The binder covers a surface of TusC, a subunit of an archaeal sulfurtransferase complex, made up of the target's last strand, the helix before it and several neighboring loops and strands. It is an 83-residue minibinder that faces this surface with a strand and two helices.

Target sequence: MMDFTERKVLILVSNKPFGKITAAEGWRAAVGMFGMDHESQLLFIGDGVYGLMKDQDIVPIRMFKSTFESFDGIISASKKSLEERNIDASEIFEEVQILEEAEVAKTLIENEVIISF

Starting binder sequence: GPKPEPIIINKVEGEGEEDMRERKRVVKSILEPLLRALKKSDDKEPREIIIHSVRAIIHQHGKDNPEMLDFILKTIKDILDSN

Structure prediction before any mutation:
């Protein structure tokens, strides 16, 4: 079955969350990749980092985030993007790995497929 | 050798101008960290992989799309020329 080949998929979230549906799209896609026997990870960059704020209505993302974490999915954010927006590490979910630029670049090149939101 | 793929699959399905604007934004958000890492890299192996990935981005997004190609080349130039 040719369509059963496992792939490493990066879900790149670069858009500011706008409304409940937009906020959930990246998380739902990341969970969906595990359902299709792919390995996925989430990287929040640019305005996408606003989607990681503790101070948000978590209901639209709660189940997807919990499910993604149950698969040991990796959640990462660009340190530069957080700094540019004056977001401190204490203001985002504790599960998030904060990446230096070299680590962001490594993440981008290690994945076979990038799907953006 | 370098991986032949990152393949960028854009989730955005808007029309015309919004698709192009969103595509530019996504491509720029990927290019910036790669090129910044390239500028600071002392290690040959990571640099070669990054160059391959940038070349793939130029091909995937700039092929038969002069507006995207112009944008990509300008973005590369701006980042490499910056301090």
């Amino acid at each position: 079955m040719m369509d059963f080949t496992e792939r490493k998929v990066l879900i790149l979230v670069s858009n500011k969350p706008f409304g409940k549906i937009t906020a959930a799209e990246g998380w739902r896609a990341a969970v969906g990749m595990f359902g299709m026997d792919h390995e996925s990870q989430l990287l929040f960059i640019g305005d996408g980092v606003y989607g990681l704020m503790k101070d948000q209505d978590i209901v639209p993302i709660r189940m997807f985030k919990s499910t993604f974490e149950s698969f040991d999915g990796i959640i990462s954010a660009s340190k530069k993007s957080l700094e540019e927006r004056n977001i401190d590490a204490s203001e985002i979910f504790e599960e998030v790995q904060i990446l230096e630029e070299a680590e962001v670049a490594k993440t981008l090149i290690e994945n076979e497929v990038i799907i953006s939101f | 050798g370098p991986k032949p793929e990152p393949i960028i699959i854009n989730k955005v399905e808007g029309e015309g101008e919004e698709d192009m604007r969103e595509r530019k934004r996504v491509v720029k958000s990927i290019l910036e960290p790669l090129l910044r890492a390239l500028k600071k890299s002392d290690d040959k192996e990571p640099r070669e992989i990054i160059i391959h990935s940038v070349r793939a981005i130029i091909h995937q997004h700039g092929k038969d799309n002069p507006e995207m190609l112009d944008f990509i080349l300008k973005t590369i130039k701006d980042i490499l020329d910056s301090n």

Every structure and binding outcome here is a computer prediction rather than a measurement. Each step makes one or more substitutions in the baseline, the best design so far, and is compared with it.

What does I8W/I9L do to the binder's strand? Ile8 only grazes target Ile114, while Ile9 rests against target Val113 and forms backbone hydrogen bonds with target Ile114 and Ser116. Predicted affinity decreases, and the variant has no reliable placement on the target. Losing two β-branched side chains, which favor strands, may weaken the pairing.

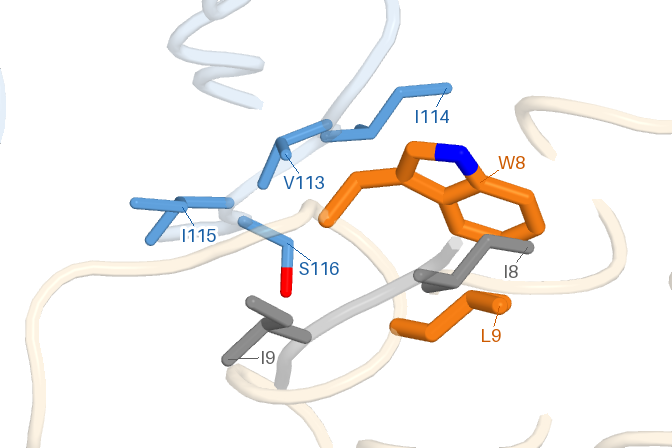
I8W/I9L laid onto the baseline's pose near target Val113 to Ser116, with old side chains gray, new ones orange and target residues blue. Each close-up shows one of several predicted models, with close polar atoms joined by dashes; the text counts only contacts that most of the models share.

How does K3D/I9W fare? Binder Lys3, in a loop, brushes target Ile109 and Glu110, and binder Ile9 pairs with the target's strand. The variant comes out behind in the prediction. Its bound position is uncertain; tryptophan may be too bulky beside target Val113, but the charge reversal could also matter.

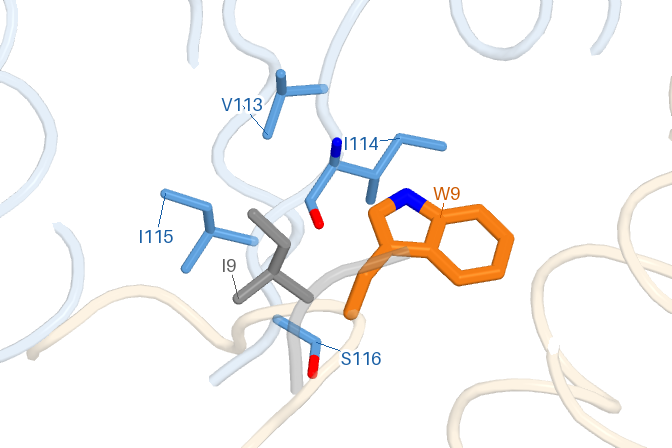
I9W laid onto the baseline's pose, beside target Val113 to Ser116.

What happens with I8T alone? The binder's isoleucine makes only light contact with target Ile114. The substitution is predicted to be harmful, and no dependable complex emerges. Threonine is also β-branched, so the size or hydrophobicity of isoleucine may count, though so slight a contact explains little.

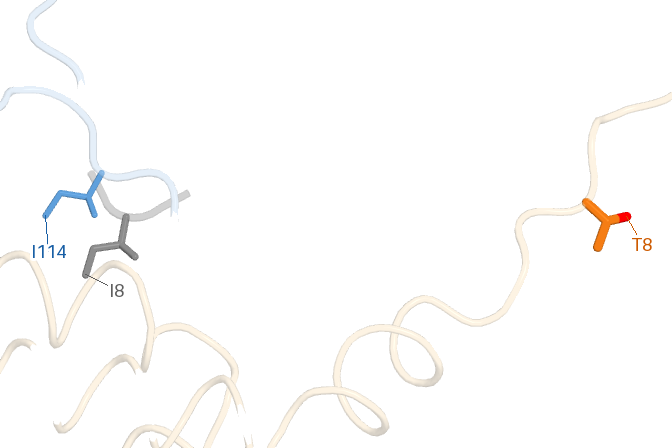
I8T laid onto the baseline's pose, next to target Ile114.

What follows from R25Q/R36H in the binder's first helix? Arg25 lies against target Ser14 and Asn15 and hydrogen-bonds to both. Binder Arg36 forms a salt bridge with target Glu101 and leans on the similarly charged target Lys80. This is a poorer predicted binder, with no trustworthy docking. The shorter side chains may fail to reach those polar partners, but their effects cannot be separated.

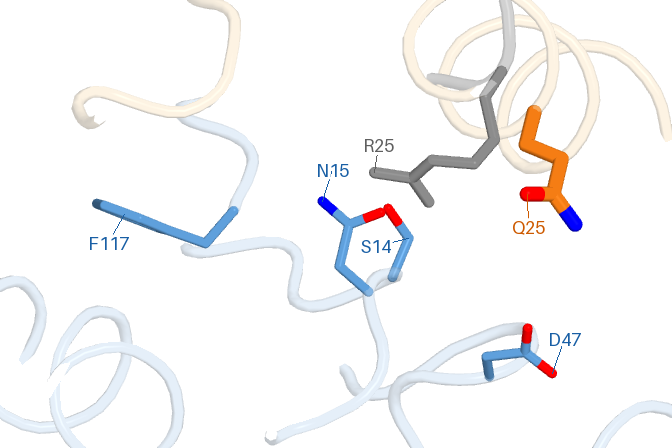
R25Q among target Ser14, Asn15, Asp47 and Phe117.

Does N10G make a difference? Asn10, on the binder's strand, hydrogen-bonds to target Ser116. Predicted affinity is about the same, and the baseline stays. Glycine keeps only a faint contact with that serine, suggesting that the asparagine's bond contributes little.

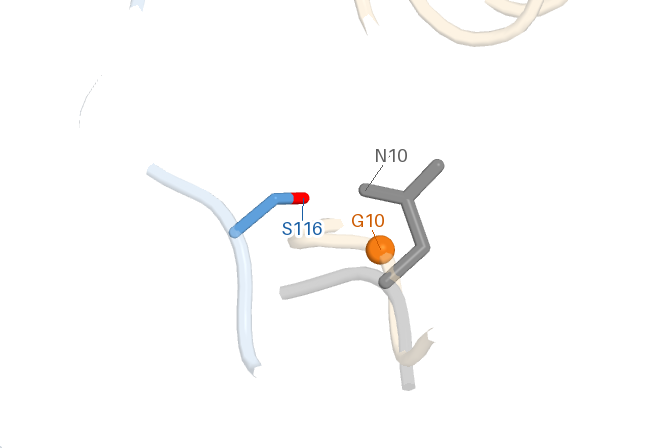
N10G beside target Ser116.

What about I30L, which exchanges one isomer for another? Ile30, in the binder's first helix, nestles against target Leu12 and Leu108. Predicted affinity decreases. The modelled complex is too uncertain to show new contacts, but this hydrophobic patch may be sensitive to where a side chain branches.

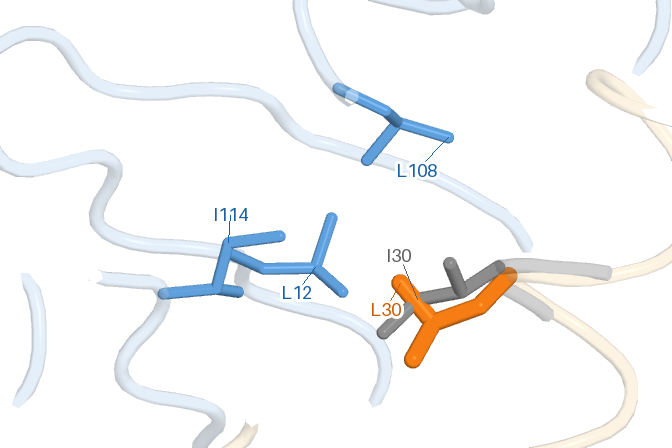
I30L with target Leu12, Leu108 and Ile114.

How does K11P/R25D compare? Lys11, in the loop after the binder's strand, lies on target Phe117, and binder Arg25 bonds to target Ser14 and Asn15. The pair is predicted to be harmful and leaves the binding arrangement unresolved. Proline restricts the backbone and aspartate lacks arginine's reach and hydrogen-bond donors, so either could be responsible.

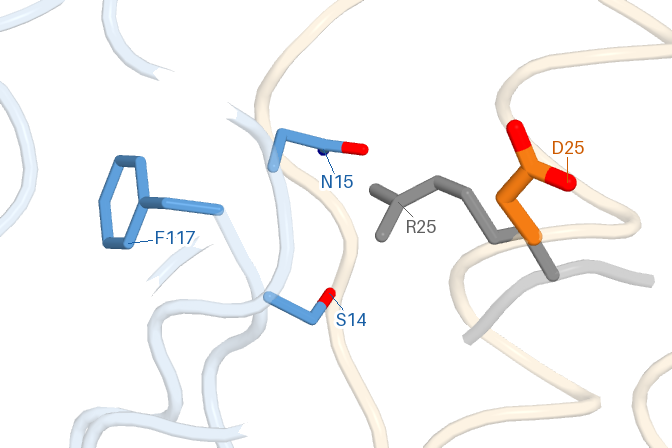
R25D near target Ser14, Asn15 and Phe117.

What is the effect of I9S/R25T? Binder Ile9 sits against target Val113 within the strand pairing, and binder Arg25 holds target Ser14 and Asn15. The variant is a poorer predicted binder and cannot be placed with confidence. Two small polar residues probably give up both packing and hydrogen bonds, in unknown shares.

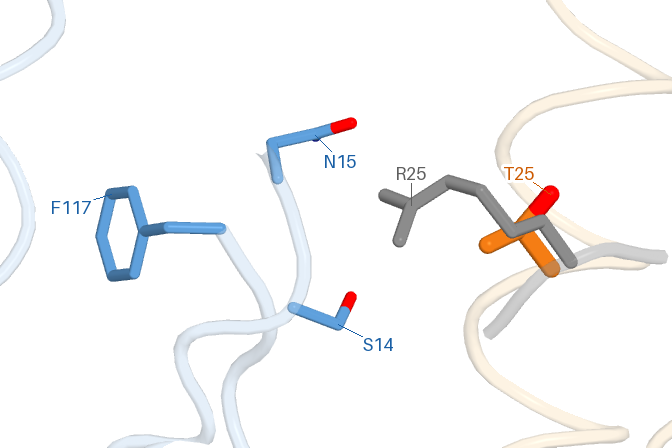
R25T laid onto the baseline's pose, with target Ser14, Asn15 and Phe117.

Where does L34Q leave the design? Leu34, in the binder's first helix, presses against Ala105 and Leu108 of the target helix. Glutamine comes out behind in the prediction, with no convincing bound structure. Its polar amide is probably costly to bury against these nonpolar side chains.

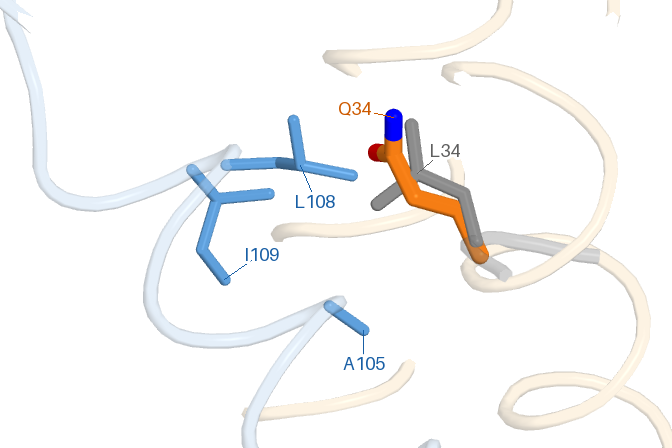
L34Q laid onto the baseline's pose, facing target Ala105, Leu108 and Ile109.

What does S29L change? Ser29, in the same binder helix, lightly touches target Leu12, Ser14 and Ile45. Predicted affinity increases, and S29L enters the baseline. Leucine only skims target Ser14, Ile45 and Gly46, and binder Arg25 loses its packing against target Asn15, so the contacts do not explain the gain. Leucine's stronger preference for helices may contribute.

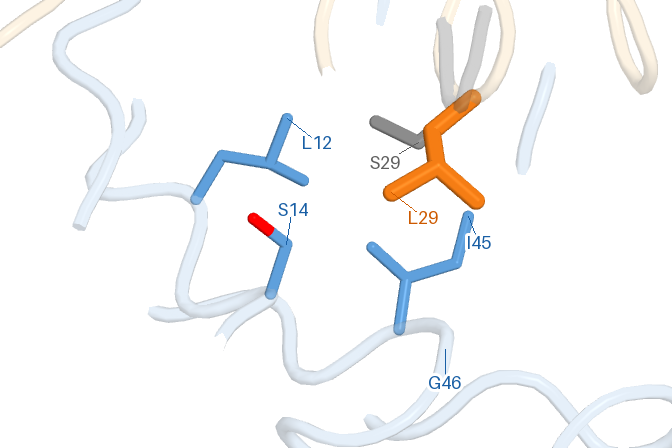
S29L among target Leu12, Ser14, Ile45 and Gly46.

How does R25W perform on this baseline? Binder Arg25 still hydrogen-bonds to target Ser14 and Asn15, including the serine's backbone. The substitution is predicted to be harmful. Tryptophan makes only glancing contact with target Ser14 and Arg85, although binder Leu29 now settles against target Ile45. Because this step changes position 25 alone, it is the clearest sign that arginine's hydrogen bonds matter.

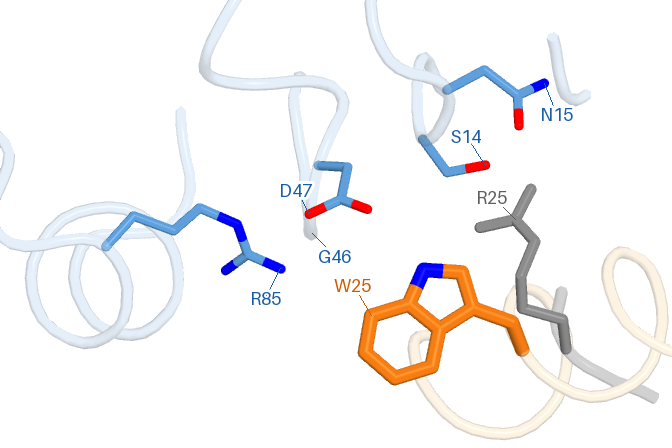
R25W with target Ser14, Asn15, Gly46, Asp47 and Arg85.

What comes of I49G/S53L in the binder's second helix? Ile49 rests on target Ile109, which binder Ser53 just reaches. The result is a far better predicted binder, and both substitutions are carried forward. Gly49 retains little contact, but Leu53 fits against target Leu108 and Ile109. Covering these two hydrophobic residues plausibly outweighs the lost packing, although neither substitution is tested alone.

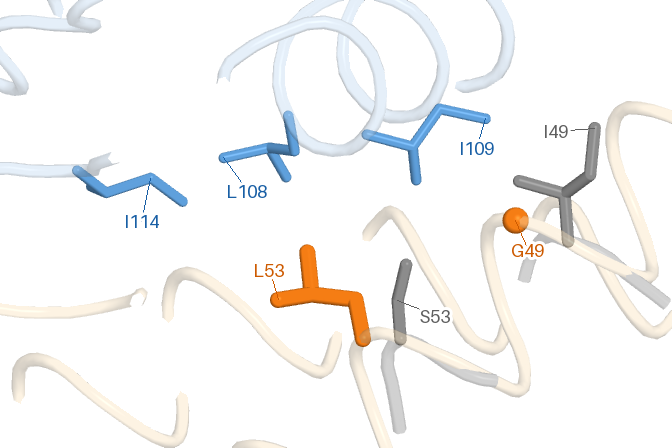
I49G/S53L opposite target Leu108, Ile109 and Ile114.

Does A37L shift the prediction? Ala37, in the binder's first helix, sits at the fringe of target Ala102 and Ala105. The substitution is predicted to be harmless but offers no clear gain, and it is not kept. Leucine packs against both alanines, while binder Pro33 trades target Leu108 for Ala105. The added contact may be offset by that rearrangement.

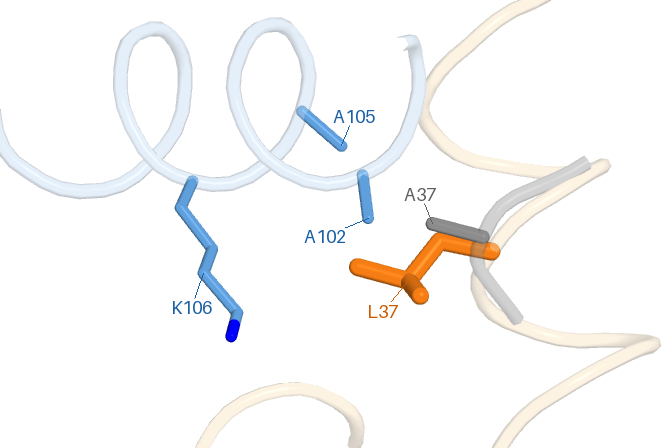
A37L beside target Ala102, Ala105 and Lys106.

What does N10I/P46F bring? In the current baseline, binder Asn10 makes a backbone hydrogen bond with target Ser116 and lies against target Phe117; Pro46, in the binder's second helix, scarcely meets target Ile109. The pair comes out ahead in the prediction and joins the baseline.

Binder Phe46 spreads across target Ala105, Lys106 and Ile109, whereas Ile10 only brushes target Ser116. Binder Ile7, Leu29 and Leu53 gain packing against target Val113, Gly46 and Ile114 respectively, while binder Val26 and Pro33 lose theirs against target Ser116 and Leu108. The aromatic ring's broad coverage is a plausible reason, but the credit belongs to the pair.

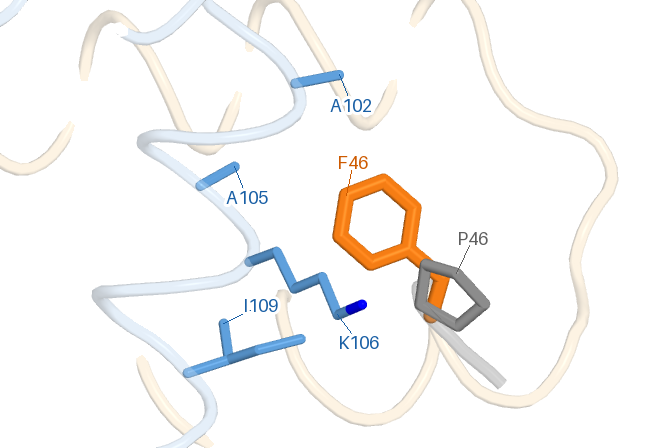
P46F with target Ala102, Ala105, Lys106 and Ile109.

How does the design respond to K11G/I50M? Binder Lys11 now contacts target Ser116 and Phe117, with a backbone hydrogen bond to the serine, and binder Ile50 grazes target Ile109. Predicted affinity hardly moves, so the baseline stands. Gly11 has only slight contact with target Ser116, as does Met50 with target Ala105 and Ile109. Binder Ile9 gains a backbone hydrogen bond to target Ser116, which may compensate.

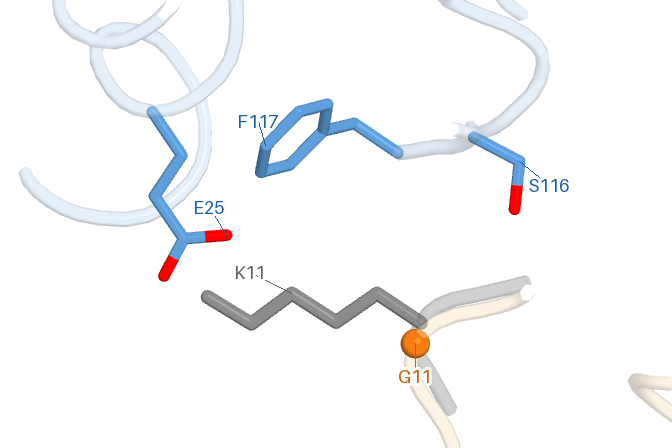
K11G near target Glu25, Ser116 and Phe117.

What happens when E32D shortens an acidic side chain in the binder's first helix? Glu32 is in marginal contact with target Glu101. The variant comes out about level in the prediction and is not adopted. Aspartate forms a salt bridge with target Lys80 but sits near the negative Glu101, and binder Arg36 loses its packing on the former and its salt bridge with the latter. One ion pair seems to replace another.

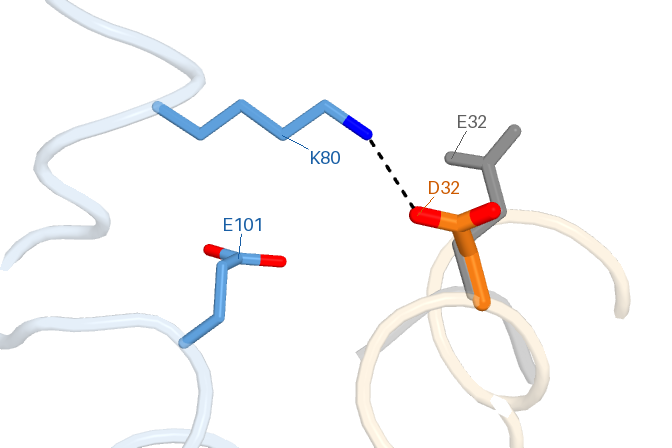
E32D with target Lys80 and Glu101.

The best design of the series carries N10I/S29L/P46F/I49G/S53L. It is a far better predicted binder than the start, and its interface is modelled with confidence.

Final binder sequence: GPKPEPIIIIKVEGEGEEDMRERKRVVKLILEPLLRALKKSDDKEFREGIIHLVRAIIHQHGKDNPEMLDFILKTIKDILDSN

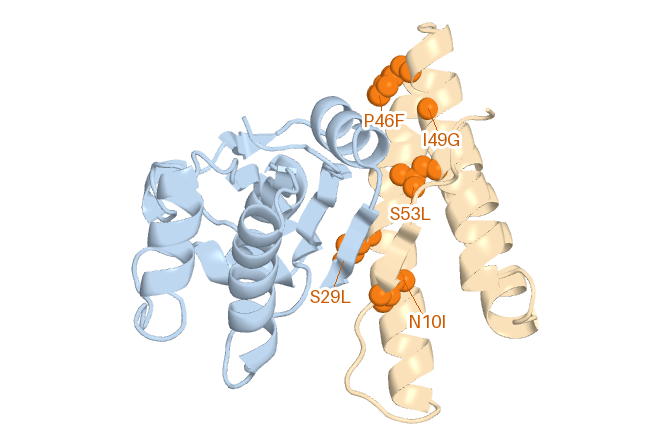
The whole final complex, with the target pale blue, the binder pale orange and side chains that differ from the start as orange spheres.

Against this target, the predictions favor a binder strand whose backbone, at positions 7, 9 and 11, pairs with target Glu112, Ile114 and Ser116. Isoleucine is the preferred residue at binder positions 8 and 9, although 9 is only varied alongside other changes. They also favor arginine at binder position 25, donating hydrogen bonds to target Ser14 and Asn15.

The target's hydrophobic face around Leu12, Ala105, Leu108 and Ile109 is best matched in the predictions by large nonpolar side chains: binder Ile30 and Leu34 from the first helix, and Phe46 and Leu53, each introduced within a pair, from the second. Leucine is also preferred to serine at binder position 29. Extra bulk at binder position 37 or a rearranged salt bridge at 32 brings no clear predicted benefit. The changes to avoid in the binder are polar residues at 8 or 34, altered branching at 30, and replacements for Arg25 that give up its hydrogen bonds.